# Fitting a minibinder to a phage protein, swap by swap

How does a small helical protein cover a greasy patch while also satisfying the polar groups around it? That is the problem posed by this site on a phage protein from Bacillus subtilis, where phenylalanine, leucine and proline lie beside acidic side chains, hydroxyl groups and the exposed backbone of a loop.

The target sequence: MKIIKELERGINRLKAKDPFDEAASNLIICIAAYCSEAKINLTTEDGKLNTDLLTRLIEDMPKVIHDLDDSSDAKQYFNHHFGQLALPLLESIKTMAMSVVRHFD

The starting design, an 87-residue minibinder: MSELLKEMIKLKQLTEEAIVKLEKEKKKTKDEKKYKKIKEYLYQLKMIAVMTSKIIKKYNEGKITKLDLELFRNFKKAFKIIIEKVN

Folding the sequences together gives this model.
Amino acid sequence: MKIIKELERGINRLKAKDPFDEAASNLIICIAAYCSEAKINLTTEDGKLNTDLLTRLIEDMPKVIHDLDDSSDAKQYFNHHFGQLALPLLESIKTMAMSVVRHFD
Amino acid sequence: MSELLKEMIKLKQLTEEAIVKLEKEKKKTKDEKKYKKIKEYLYQLKMIAVMTSKIIKKYNEGKITKLDLELFRNFKKAFKIIIEKVN
């Protein structure tokens, strides 16, 4: 959770707050919650952010969330922020989040 | 004026018009389920409007990217879906 909050904070410092950047940050927070629940480590052996894994999780998140138990914090968070969105808008948020993650390579 | 710029301005105009109509309907609505649905549509439309305005600005500055074009295509699709649900 700590490394994802640092990534989110960095994104917010680089851009003016607008709803689209905020949505991309919320998606990254959702992924952190999922990783905490699933005990997935987002760091490499060198202690750096595993951007390849993070990118794959961003791409797959809607499907992964769908299969989670309804009690999952990650599922509840995802549904709260993204459950009402038209799919092309959600795809745009995913694309932005993946683009931002690749800049940390 | 390029065809792409005309399309972006049109989407912004249509989105802003939809926002105005839904804000008025939100004030009149007494049904809690309908009120919640209107708020959900407004959130999405406002996101589309803000981002389309940013893309128009980047176009006019000669800074538009492939990512911006992909986003714009998706915003058009999202707008169509939202408006079909509103109607």

The binder faces the site with its second and third helices. Each trial alters the best design so far and is judged against it. All structures and outcomes here are computed predictions, untested by experiment.

## Trial 1: Phe75 to Leu and Ala78 to Arg

Q: What happens when the binder's third helix takes Phe75 to Leu and Ala78 to Arg?

A: The pair is predicted to be severely damaging. Phe75 originally rests against the target's Phe20 and Leu89, while Ala78 grazes Ala86, Pro88 and Leu89. The variant cannot be placed reliably on the target. Losing the aromatic ring or pushing a long, charged side chain into nonpolar surroundings could each be responsible.

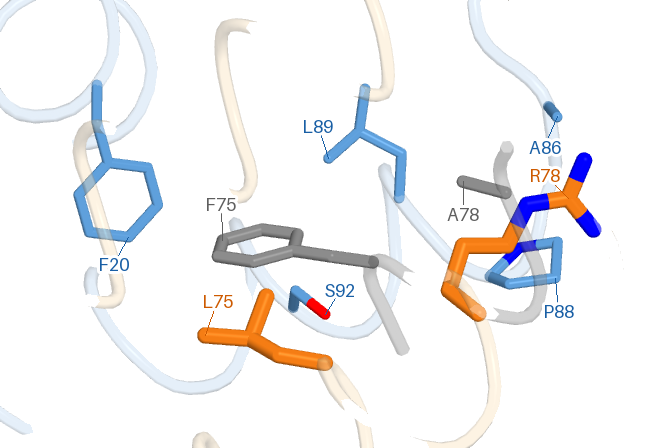
Phe75 to Leu and Ala78 to Arg, with old side chains gray, new ones orange, and target Phe20, Ala86, Pro88, Leu89 and Ser92 blue. These views use one predicted model apiece and draw its polar contacts as dashes; some don't hold up in repeat predictions, and the text doesn't count them.

## Trial 2: Gln44 to Met and Asn74 to Gln

Q: How does the binder fare with Gln44 to Met and Asn74 to Gln?

A: These swaps are predicted to be highly damaging. Gln44 hydrogen-bonds to the target's backbone at Gln84 and Ala86, and Asn74 touches target Pro88 and hydrogen-bonds to Ser92. No dependable binding arrangement remains. Methionine cannot replace the amide's hydrogen bonds, a plausible cause, though the longer side chain at 74 may contribute.

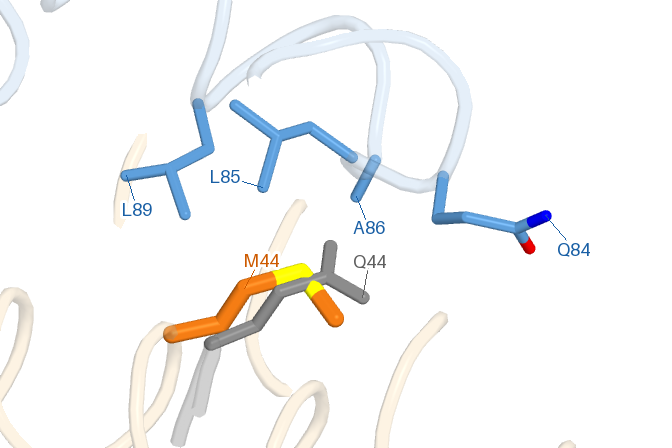
Gln44 to Met beside target Gln84, Leu85, Ala86 and Leu89.

## Trial 3: Lys54 to His

Q: What does Lys54 to His do in the second helix?

A: It is predicted to be damaging. Lysine forms a salt bridge with the target's Asp18, which histidine hardly reaches, and binder Leu71 also loses contact with target Phe20. Shorter and mostly uncharged, histidine is probably a poorer partner for the carboxylate.

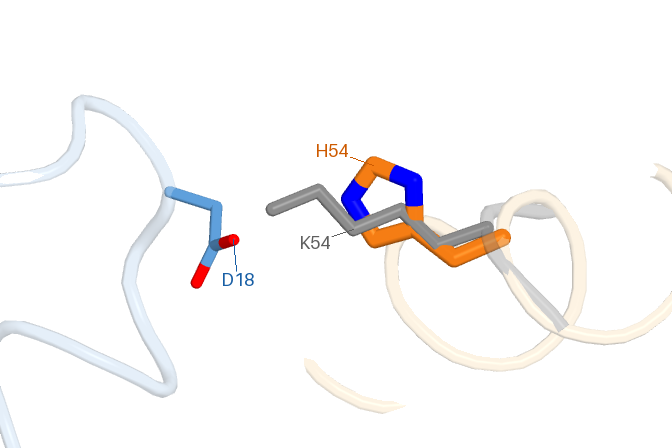
Lys54 to His beside target Asp18.

## Trial 4: Glu40 to Phe and Glu70 to Gly

Q: What comes of replacing two acids, Glu40 to Phe and Glu70 to Gly?

A: The predicted effect is damaging. Phe40 keeps the glutamate's contact with target Gln84 and adds Leu85, while Gly70 gives up a faint touch on target Thr95. However, binder Gln44 loses its hydrogen bond to the Gln84 backbone. The bulky ring may disturb that bond, but the two swaps are not separated here.

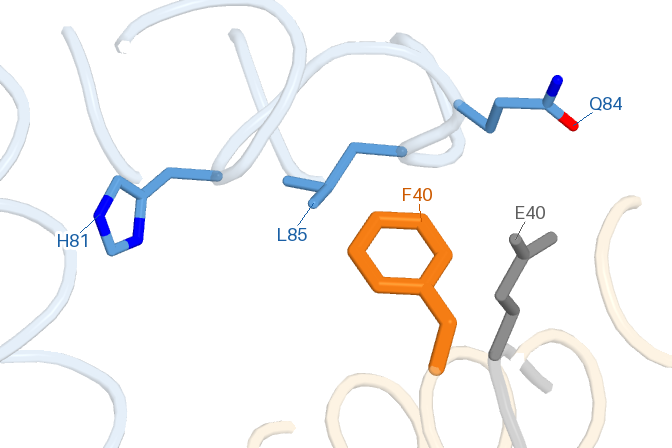
Glu40 to Phe near target His81, Gln84 and Leu85.

## Trial 5: Phe75 to Arg

Q: How does Phe75 to Arg behave on its own?

A: This single swap is predicted to be severely damaging. With the ring that lies against target Phe20 and Leu89 gone, the binder finds no convincing position. Those nonpolar residues presumably offer little to repay the cost of taking arginine's charge out of water.

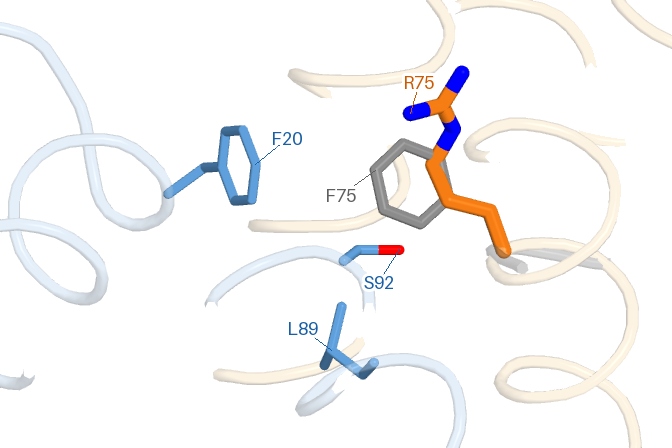
Phe75 to Arg with target Phe20, Leu89 and Ser92.

## Trial 6: Ile48 to Arg and Leu71 to Glu

Q: What follows from Ile48 to Arg together with Leu71 to Glu?

A: Together they are predicted to be very damaging. Ile48 sits at the edge of target Leu89, and Leu71 leans on target Phe20 and Ser92. After the swaps, the modelled complex is too uncertain to read. Both bring charge toward the hydrophobic patch, so either could be the cause.

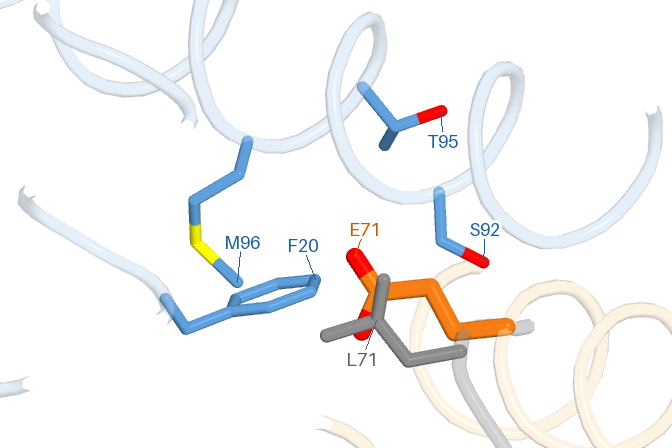
Leu71 to Glu near target Phe20, Ser92, Thr95 and Met96.

## Trial 7: Glu40 to Thr and Glu70 to Ser

Q: What is the effect of two small hydroxyl side chains, Glu40 to Thr and Glu70 to Ser?

A: They are predicted to be tolerated, with essentially no change. Thr40 still meets target Gln84, Ser70 drops the marginal contact with target Thr95, and binder Met47 gains target Ile93. Neither acid appears essential, but the starting design remains the best design so far.

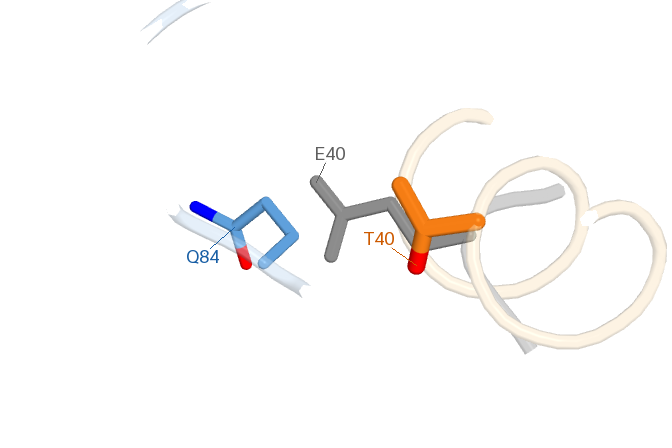
Glu40 to Thr beside target Gln84.

## Trial 8: Lys54 to Arg and Ala78 to Leu

Q: How does the design respond to Lys54 to Arg and Ala78 to Leu?

A: The combination is predicted to be strongly damaging. Beforehand, Lys54 pairs with target Asp18 and Ala78 skims target Ala86, Pro88 and Leu89; afterward, no trustworthy placement emerges. Since arginine keeps the positive charge, crowding by leucine seems the likelier explanation, although this trial cannot isolate it.

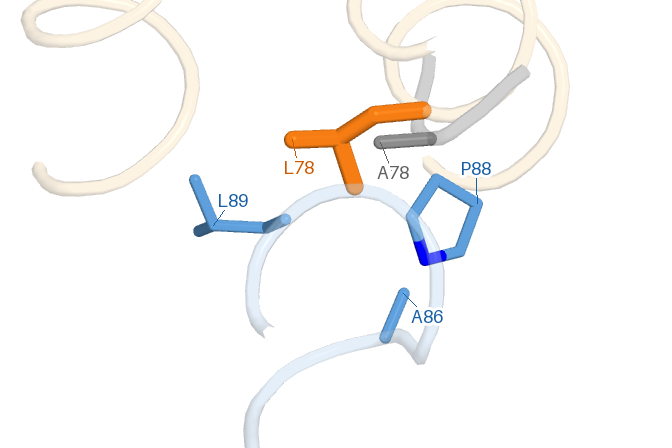
Ala78 to Leu with target Ala86, Pro88 and Leu89.

## Trial 9: Leu71 to Ile

Q: What does moving a side-chain branch, Leu71 to Ile, do?

A: This swap is predicted to be advantageous, and it is carried forward. Leucine contacts target Phe20 and Ser92, whereas isoleucine lies against Ser92 and Thr95 and makes a backbone hydrogen bond to Ser92. Binder Met47 gains target Leu85 and Ile93, and binder Met51 gains Met96, although Asn74 loses its hydrogen bond to target Ser92. Branching nearer the backbone may let both helices settle more snugly while keeping the position nonpolar.

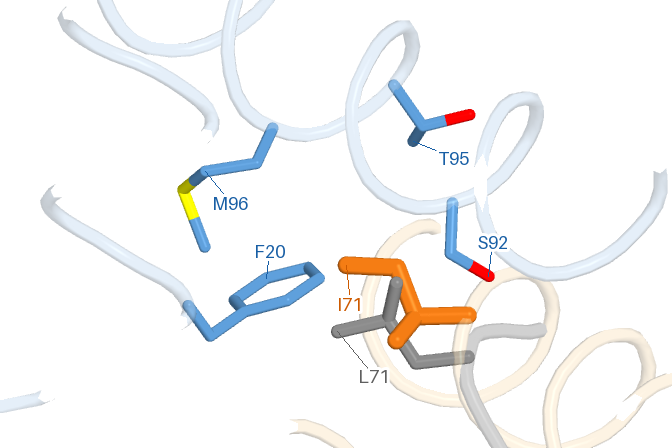
Leu71 to Ile among target Phe20, Ser92, Thr95 and Met96.

## Trial 10: Lys77 to Ala

Q: With Ile71 in place, what does Lys77 to Ala bring?

A: A damaging effect is predicted. Alanine still touches target Pro88, and binder Asn74 regains its bond to Ser92. Yet the binder's Met47, Met51 and Ile71 lose the target's Leu85, Met96 and Thr95, respectively. Lysine's long side chain may help hold the binder at an angle that supports this distant packing.

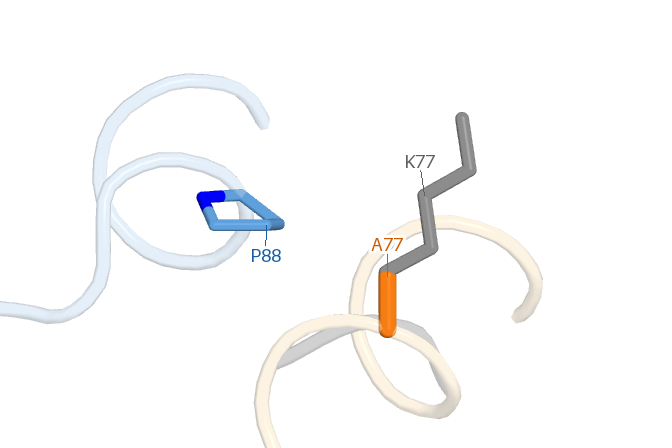
Lys77 to Ala beside target Pro88.

## Trial 11: Leu67 to Met and Asn74 to Asp

Q: How do Leu67 to Met and Asn74 to Asp affect the design?

A: The pair is predicted to be advantageous, and both join Ile71 in the best design so far. Met67 keeps leucine's contact with target Thr95 and extends to Ser99. Asp74 rests on target Pro88 as asparagine does, while Ile71 loses its backbone hydrogen bond to target Ser92. Methionine's reach may help, but neither swap can be credited alone.

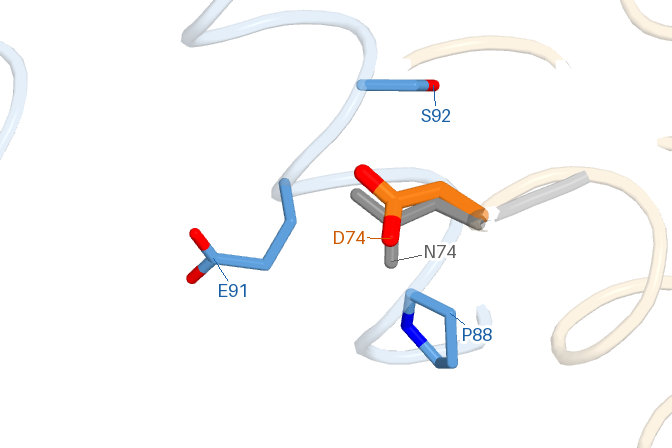
Asn74 to Asp near target Pro88, Glu91 and Ser92.

## Trial 12: Lys46 to Thr and Met47 to Ile

Q: What about the neighboring swaps Lys46 to Thr and Met47 to Ile?

A: These are predicted to be damaging. Position 46 only brushes target Pro19 with either residue. Met47 spans the target's Pro19, Phe20, Leu85, Leu89 and Ile93, but isoleucine misses Leu85 and Ile93. The shorter, branched side chain probably covers the patch less well, though Thr46 could also matter.

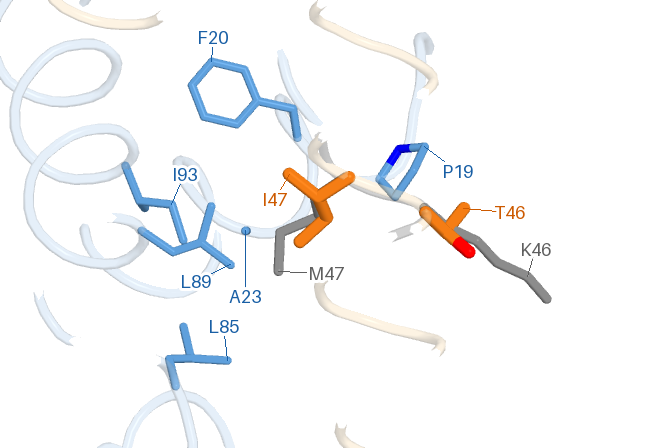
Met47 to Ile and Lys46 to Thr with target Pro19, Phe20, Ala23, Leu85, Leu89 and Ile93.

## Trial 13: Gln44 to Val

Q: What happens with Gln44 to Val alone?

A: Valine is predicted to be severely damaging. Glutamine hydrogen-bonds to the target's Gln84 and Ala86 backbone and nestles against Leu85 and Leu89; without it, the binder's placement becomes unreliable. Valine is short and has no polar group, suggesting, in line with the methionine in trial 2, that this loop needs a hydrogen-bonding partner.

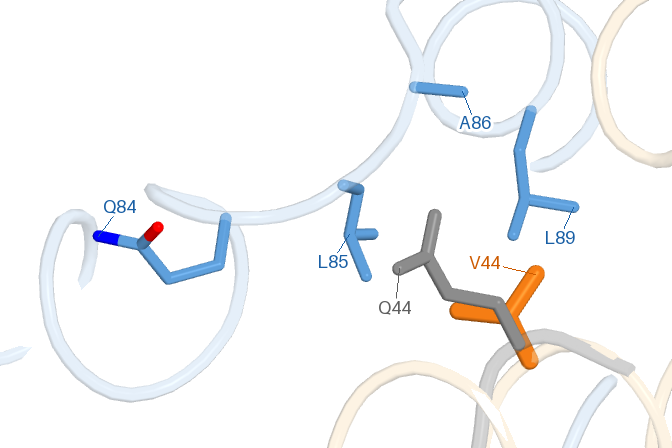
Gln44 to Val, overlaid on the earlier design's pose, with target Gln84, Leu85, Ala86 and Leu89.

## Trial 14: Lys85 to Gln

Q: What does removing a binder charge through Lys85 to Gln do?

A: The swap is predicted to be tolerated, making no real difference, and is not kept. Neither side chain has a lasting contact with the target, which probably explains the neutral result.

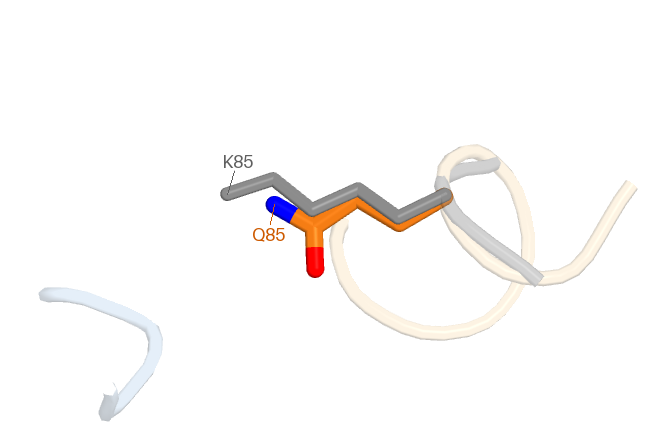
Lys85 to Gln, with no target residue close enough to draw.

## Trial 15: Tyr41 to Ala and Glu70 to Gly

Q: How does trimming two side chains, Tyr41 to Ala and Glu70 to Gly, turn out?

A: The prediction is neutral: the pair is tolerated but not adopted. Position 41 has no stable target contact either way, and Gly70 loses a glancing one with target Thr95. Binder Met47 exchanges target Ile93 for Ala23. Tolerance of Gly70 here points toward Phe40 as the problem in trial 4, although the surrounding design differs.

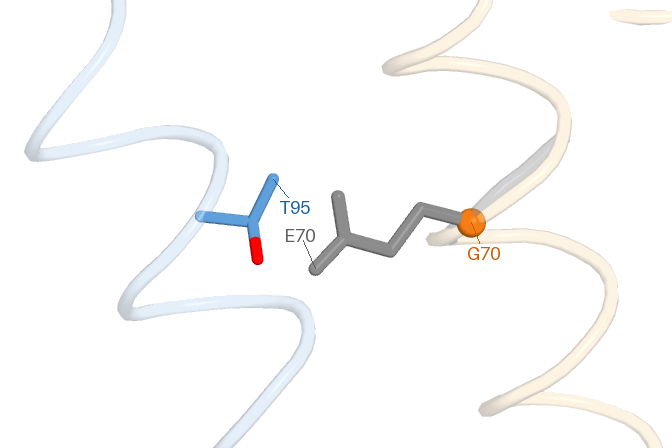
Glu70 to Gly near target Thr95.

## Trial 16: Tyr41 to Ala and Lys85 to Gln

Q: What results from combining Tyr41 to Ala with Lys85 to Gln?

A: This pairing is predicted to be tolerated, and the best design so far stays unchanged. Neither binder position engages the target steadily, before or after. Met47 loses target Ile93, apparently at little cost.

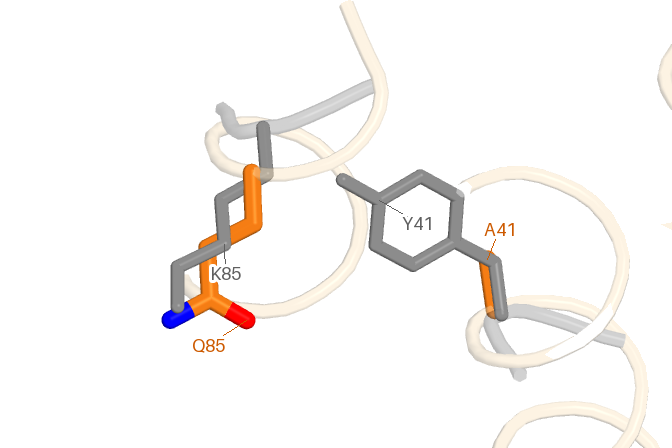
Tyr41 to Ala and Lys85 to Gln, with no target residue near enough to show.

## Trial 17: Glu70 to Gln and Ala78 to Val

Q: Where do Glu70 to Gln and Ala78 to Val leave the design?

A: They are predicted to be strongly damaging. Val78 keeps alanine's contacts with target Pro88 and Leu89 and adds Ala86. Gln70 loses a light touch on target Thr95, and binder Met47 loses Ile93. These small shifts do not explain so large a setback. Because position 70 accepts other replacements, suspicion falls on valine, which is bulkier than alanine and less suited to a helix.

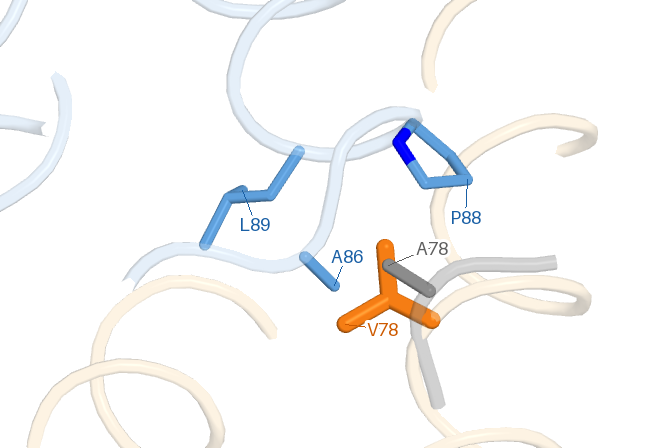
Ala78 to Val against target Ala86, Pro88 and Leu89.

## The design with Leu67 to Met, Leu71 to Ile and Asn74 to Asp

The overall best design comes from trial 11. Its three swaps together are predicted to be highly advantageous relative to the start, and its interface is modelled with confidence.

The final sequence: MSELLKEMIKLKQLTEEAIVKLEKEKKKTKDEKKYKKIKEYLYQLKMIAVMTSKIIKKYNEGKITKMDLEIFRDFKKAFKIIIEKVN

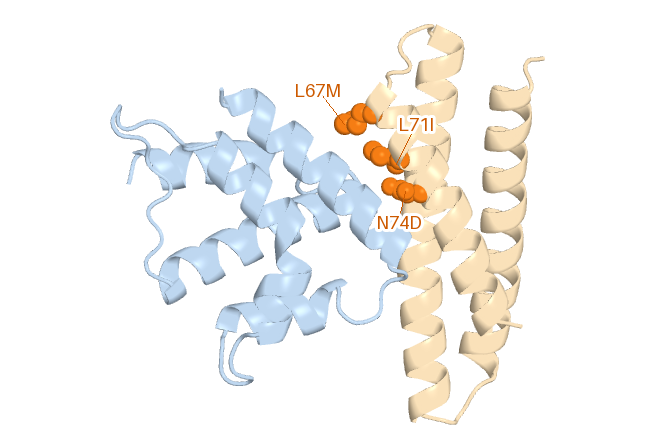
The whole final complex, with the target pale blue, the binder pale orange and the side chains that differ from the start as orange spheres.

Q: What does this target want from a binder?

A: The predictions favor a nonpolar center over the target's Phe20 and Leu89, built from the binder's flexible Met47 and Met51, aromatic Phe75 and branched Ile71. At the rim, they favor Gln44 for hydrogen bonds to the target's loop backbone, and Lys54 for salt bridges to target Asp18 and, in the final design, Asp21. Lysine is preferred to alanine at binder position 77, beside target Pro88, and Met67 and Asp74 are favored as a pair. Binder positions 41, 70 and 85 appear more forgiving.

The predictions argue against putting charge in the nonpolar center, removing the amide at 44, or shortening the side chains at 47 and 54, and possibly against a bulky ring at 40. They also favor keeping Ala78 small, since every variant enlarging it fares far worse, though always alongside a second swap.